Side-chain replacements in a nanobody against a bacterial tetraphosphatase

The target is the symmetrical bis(5'-nucleosyl)-tetraphosphatase of Alkalispirochaeta.

Target sequence: MSSFADMIPVIERLERELPRFLSPDRYSHTLRVRQVAEALGRRFSLPLLPVGLAALAHDLERDRSHSDLLSCARERGIPLARRDLAHPVLLHGPVAADRLRREYHVVDEAVLQAVRHHTLGHPCFAEPSHQVGQVLFVADFCDPLRASVDGAMQEEILALADLPCMVREVIARTRAIFGELEEPTEQLYARLNGVNGNGA

Starting nanobody, numbered sequentially: QVQLQESGGGLVQAGGSLRLSCAASGSISRIQSMTWYRQAPGKQREWVATMLDDGETFYASSVEGRFTLSRDNAKNTVYLQMNSLKPEDTAVYYCNLWTDDDDYWGQGTQVTVSS

Structure prediction before any mutation:
Amino acid sequence: MSSFADMIPVIERLERELPRFLSPDRYSHTLRVRQVAEALGRRFSLPLLPVGLAALAHDLERDRSHSDLLSCARERGIPLARRDLAHPVLLHGPVAADRLRREYHVVDEAVLQAVRHHTLGHPCFAEPSHQVGQVLFVADFCDPLRASVDGAMQEEILALADLPCMVREVIARTRAIFGELEEPTEQLYARLNGVNGNGA
Amino acid sequence: QVQLQESGGGLVQAGGSLRLSCAASGSISRIQSMTWYRQAPGKQREWVATMLDDGETFYASSVEGRFTLSRDNAKNTVYLQMNSLKPEDTAVYYCNLWTDDDDYWGQGTQVTVSS
């Protein structure tokens, strides 16, 4: 049987539980990201259950305290990079992915990697089996109420012809806003280099 | 809404000390972490130090042993004690505060270390 059918009970459980884990504003963000992600999934003919699951779960741990995130990562053996000490909020992706695997029994690696790496991206998103990661990465940036990104920029990104182009443009715009990016983000950008995304 | 005010910068001779403050005011939800960054002219922003909500601290290798974070919870203020200052520490120092809702940045305070 397809692992996608096994995602239905997980999605239903998350729909019931997320309002208890997240502030109203974070929960509303999660629902908007899911809407954008599913629209992209429909546009590019991707399976919607993995897309919806990844979007629904991506901020599962976002409202935990930074000390709790760090303690959880240490306890669960989640690797800590120096950037995680500088920006403990970055741990909410890896901790959420760990919880999905351990507590929600999610085994789909594309979903787990999409959630784990949704904030910075990761070179694995360039693999054909990991387009869920590309969708979530773009959708999280293109939340229409995202305070740091204007709607015209989001519309330009969503008008691009394919997901690799959108991912590269999100990275380029993030660099323009925030300056130097973390290594995984630049590695993803480079892995998508040579596609006609920026030239197309 | 939250406002951050950095203070305590100035001109100091090499080997000297300064204490920077980052005071948070406004409608402050729970503080999750506070991070100091610095930026010298023409250079990229550099992480300096982070304090978590439980008081645990982390430092960049360039400042470890010389800089110390502390906190006054009653005043919603975090301090960066900078000892044994070097000309290389010359920069604008920014604080970045994470709360339950969002992160916030201060305007920055200039630190100049003369040789």

All structures and effects on binding here are computational predictions, not measurements.

The starting nanobody is the reference until a mutant betters it. Its L52, in CDR2, rests against target S67, L70 and P88. Does L52->F push predicted affinity up or down? Sharply down. No reliable bound arrangement emerges, perhaps because a rigid ring cannot fit the space that leucine fills.

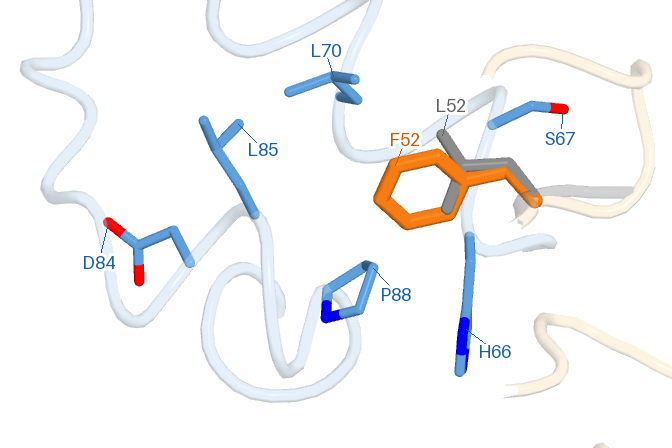
L52->F overlaid on the reference pose near target S67, L70 and P88, with the old side chain gray, the new one orange and target residues blue. Only one of the repeated predictions is pictured each time, with dashes for its possible hydrogen bonds; a bond that most other predictions lack is treated as absent in the text.

Binder D53, in CDR2, hydrogen-bonds to target S65 and S67, including the S67 backbone. Is modelled binding tighter or looser after D53->N? Tighter, and this mutant becomes the reference. Asparagine keeps both bonds to S67 but gives up S65. A neutral amide of the same size may cost less to withdraw from water than a carboxylate.

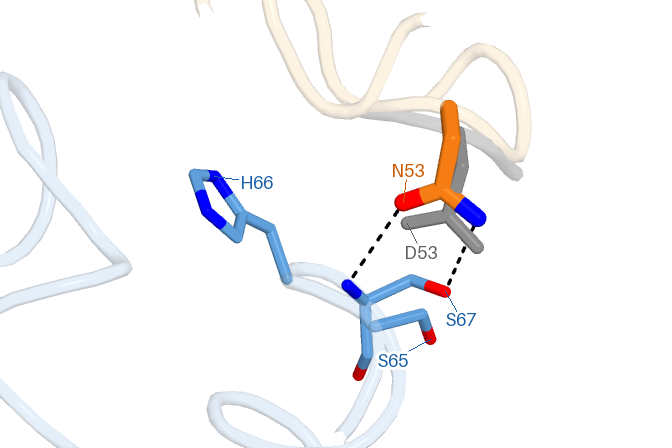
D53->N beside target S65, H66 and S67.

In CDR1, binder Q32 lies against target S65 and H66 and hydrogen-bonds to the H66 backbone. What does Q32->Y do to complex formation? It is predicted to be strongly disfavoured, with no dependable docking. Tyrosine probably cannot put a polar group where the slender glutamine holds its amide.

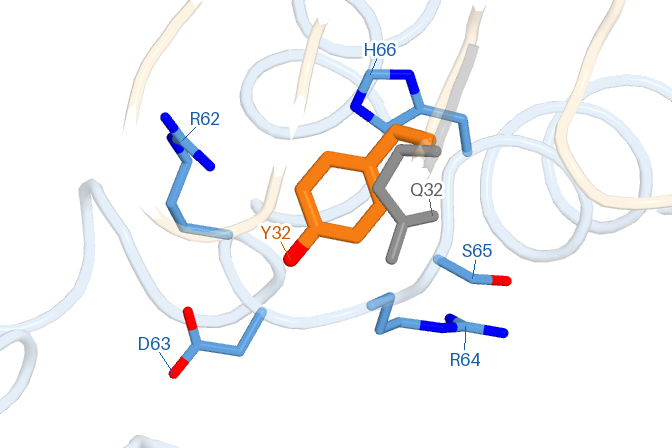
Q32->Y overlaid on the reference pose near target S65 and H66.

Binder E56, in CDR2, forms a salt bridge with target R74. How does E56->V affect binding strength? Predicted strength falls steeply. Valine makes no lasting contact, and binder N53 loses its bond to the S67 backbone, although binder W98 gains one to target H87. Losing the charge pair is the likely cause.

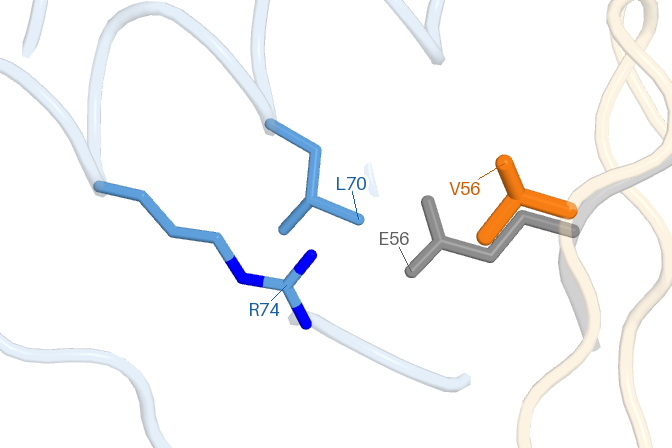
E56->V beside target L70 and R74.

Would E56->N, a polar replacement for that same partner of target R74, move expected affinity up or down? Far down. Asparagine also finds no stable contact. Polarity alone seems insufficient, as this side chain lacks both glutamate's charge and its reach.

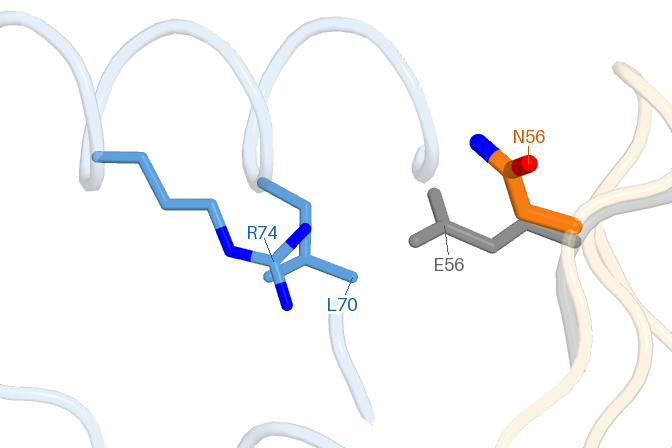
E56->N beside target L70 and R74.

Binder D54, in CDR2, sits against target S67. Does D54->N give tighter or looser predicted binding? Looser. Asparagine still touches S67, but three binder neighbours lose contacts: T50 with the target L85 backbone, L52 with L70, and N53 with the S67 backbone. Aspartate may help hold the loop in shape, so the replacement that helps at 53 does not transfer next door.

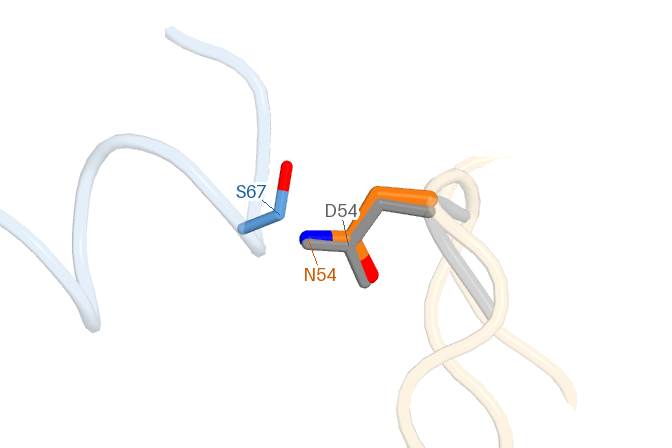
D54->N beside target S67.

Binder S33, in CDR1, hydrogen-bonds to target H66. How does complex formation respond to S33->K? The prediction turns heavily against it, and the nanobody finds no convincing position. A long, charged chain probably has too little room where a small hydroxyl meets the histidine.

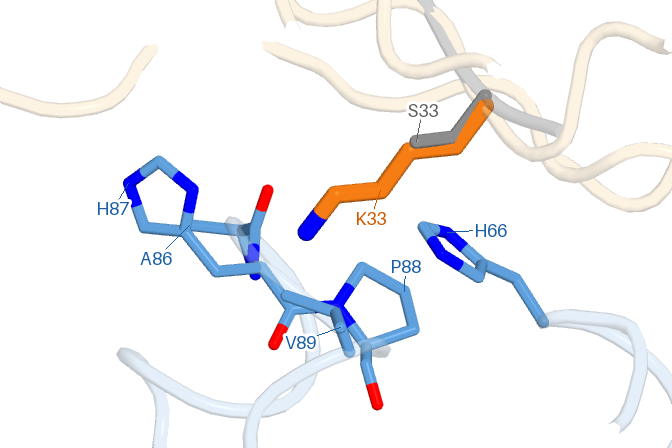
S33->K overlaid on the reference pose near target H66, A86, H87 and P88.

Binder Q32 still contacts target S65 and H66. What is the impact of Q32->I on binding strength? Computed strength drops greatly, and the complex is again poorly defined. Isoleucine, like tyrosine, lacks the amide, which suggests that the bond to the H66 backbone matters.

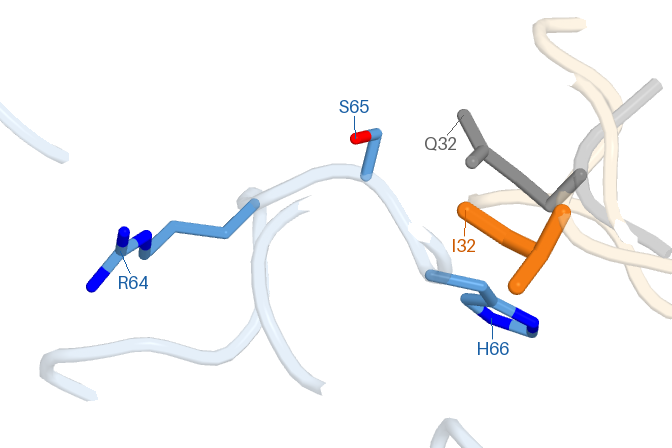
Q32->I overlaid on the reference pose near target R64, S65 and H66.

Binder N53 makes two hydrogen bonds to target S67. Do you expect N53->S to raise or lower affinity? It is predicted to lower it greatly. Serine only grazes S67, and binder L52 loses target L70, despite a new bond from binder W98 to target H87. Serine seems too short to make the bonds available to aspartate and asparagine.

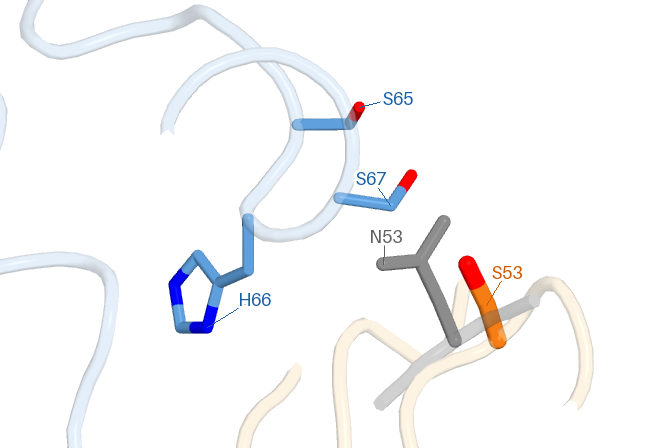
N53->S beside target S65, H66 and S67.

In CDR3, binder W98 leans on target H66 and V89. Is binding expected to tighten or loosen with W98->Q? It tightens in the prediction, making this mutant the reference. Glutamine lies against H66 and H87 and hydrogen-bonds to H87 and the A86 backbone. Binder T35 now also nestles against A86, and binder D103 bonds to H87. This patch apparently suits a slim hydrogen-bonding group better than a broad ring.

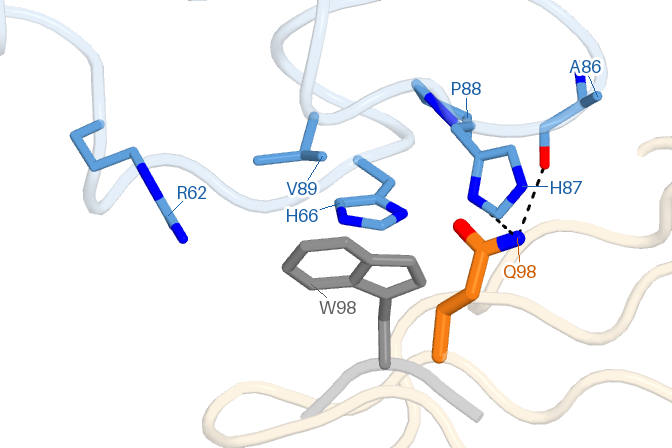
W98->Q among target H66, A86, H87 and V89.

In the reference, CDR2 residue T50 hydrogen-bonds to the backbone of target L85. What do you predict for complex formation after T50->W? It is strongly disfavoured in the model, which yields no trustworthy placement. Tryptophan removes the hydroxyl and adds bulk that probably crowds the target's main chain.

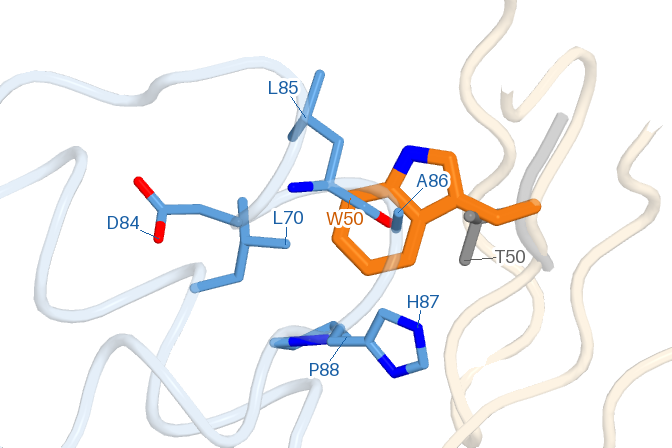
T50->W overlaid on the reference pose near target L85, A86 and P88.

T50->L puts a medium-sized hydrocarbon in place of the same partner of target L85. What happens to binding strength? A large decrease is predicted, again without a settled complex. Both replacements are bigger than threonine and lack its hydroxyl, so either crowding or the lost bond could be responsible.

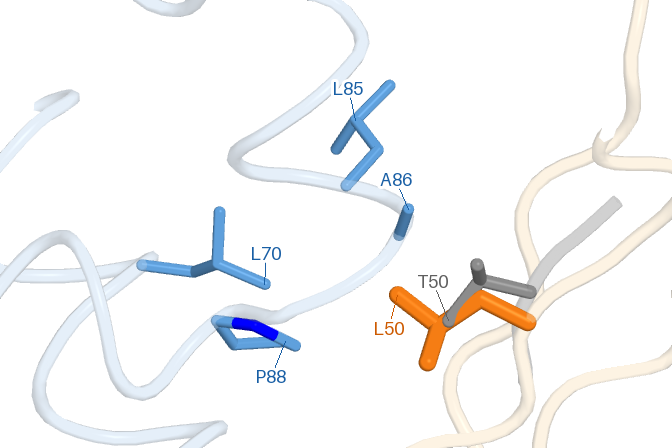
T50->L beside target L70, L85, A86 and P88.

Binder D54 remains against target S67. Which way does D54->Y move predicted affinity? Steeply down, with no credible binding geometry. Like asparagine, tyrosine removes the charge, and its bulk may disturb the loop further.

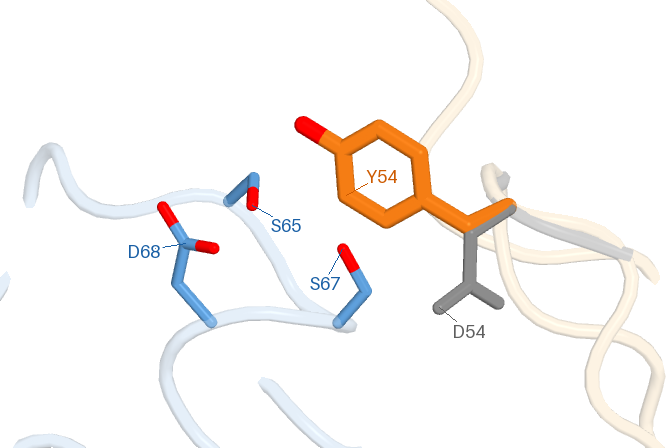
D54->Y overlaid on the reference pose near target S65, S67 and D68.

Binder S33 retains its hydrogen bond to target H66. Is the modelled complex tighter or looser with S33->I? Much looser, and its arrangement is uncertain. An uncharged replacement fares badly just as lysine does, pointing to a need for small size, the hydroxyl or both.

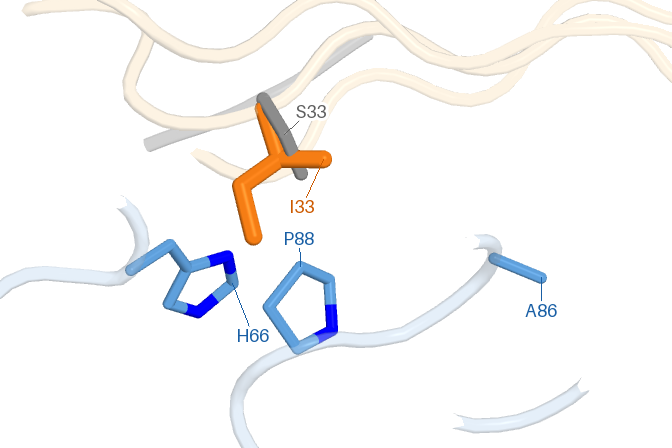
S33->I overlaid on the reference pose near target H66, A86 and P88.

Binder E56 still pairs with target R74. Does E56->Y favour or disfavour complex formation? It is predicted to disfavour it. Tyrosine holds no consistent contact, and binder D103 loses its bond to target H87. Aromatic rings can stack on arginine, but this one does not appear to make up for the salt bridge.

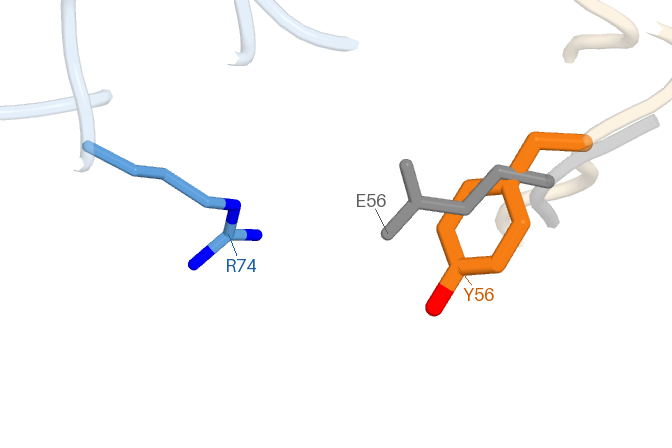
E56->Y beside target R74.

Binder T35, at the edge of CDR1, touches target A86 and hydrogen-bonds to its backbone. How does T35->V change binding strength? Predicted strength increases, and this mutant becomes the reference. Valine merely brushes A86, and the bond from binder D103 to target H87 disappears, so the contacts do not explain the gain. Possibly the hydroxyl is dispensable now that binder Q98 also bonds to the A86 backbone.

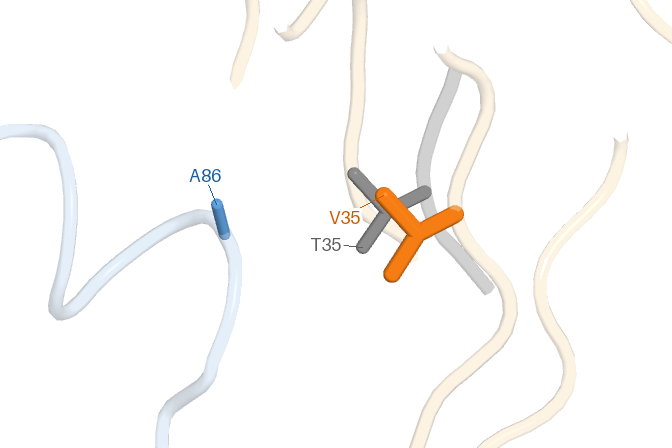
T35->V beside target A86.

The best design carries T35->V + D53->N + W98->Q. It has a confidently modelled interface and is predicted to bind far better than the starting nanobody.

Final sequence: QVQLQESGGGLVQAGGSLRLSCAASGSISRIQSMVWYRQAPGKQREWVATMLNDGETFYASSVEGRFTLSRDNAKNTVYLQMNSLKPEDTAVYYCNLQTDDDDYWGQGTQVTVSS

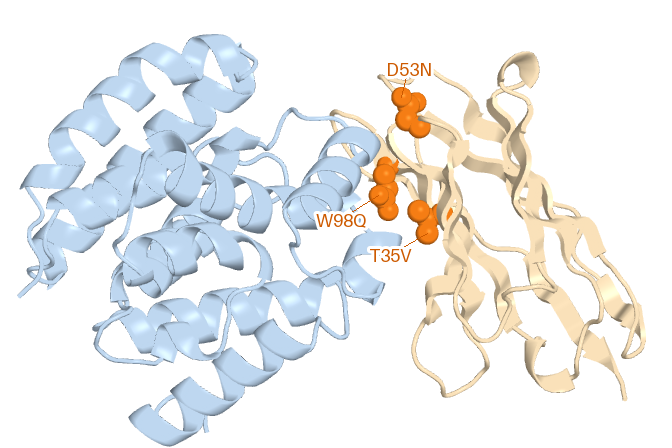
The final complex, with the target pale blue, the binder pale orange and side chains that differ from the start as orange spheres.

Against this target, the predictions favour compact or slender polar side chains around H66 and the L85 to H87 stretch. On the binder, that means glutamine at 32 for the H66 backbone, serine at 33 for H66, threonine at 50 for the L85 backbone, and glutamine at 98 for H87 and the A86 backbone. With Q98 present, valine is preferred to threonine at 35.

In CDR2, they favour leucine at 52 against target S67, L70 and P88, aspartate at 54 beside S67, and glutamate at 56 opposite R74. Asparagine does best at 53, although its bonds to S67 do not persist in the final model. Binder Y37, Q44, W47 and F58 also contact the target, but their importance is untested.

The changes to avoid, by these predictions, are enlarging 33, 50 or 52, putting tyrosine or isoleucine at 32, shortening 53 to serine, and removing the negative charge at 54 or 56.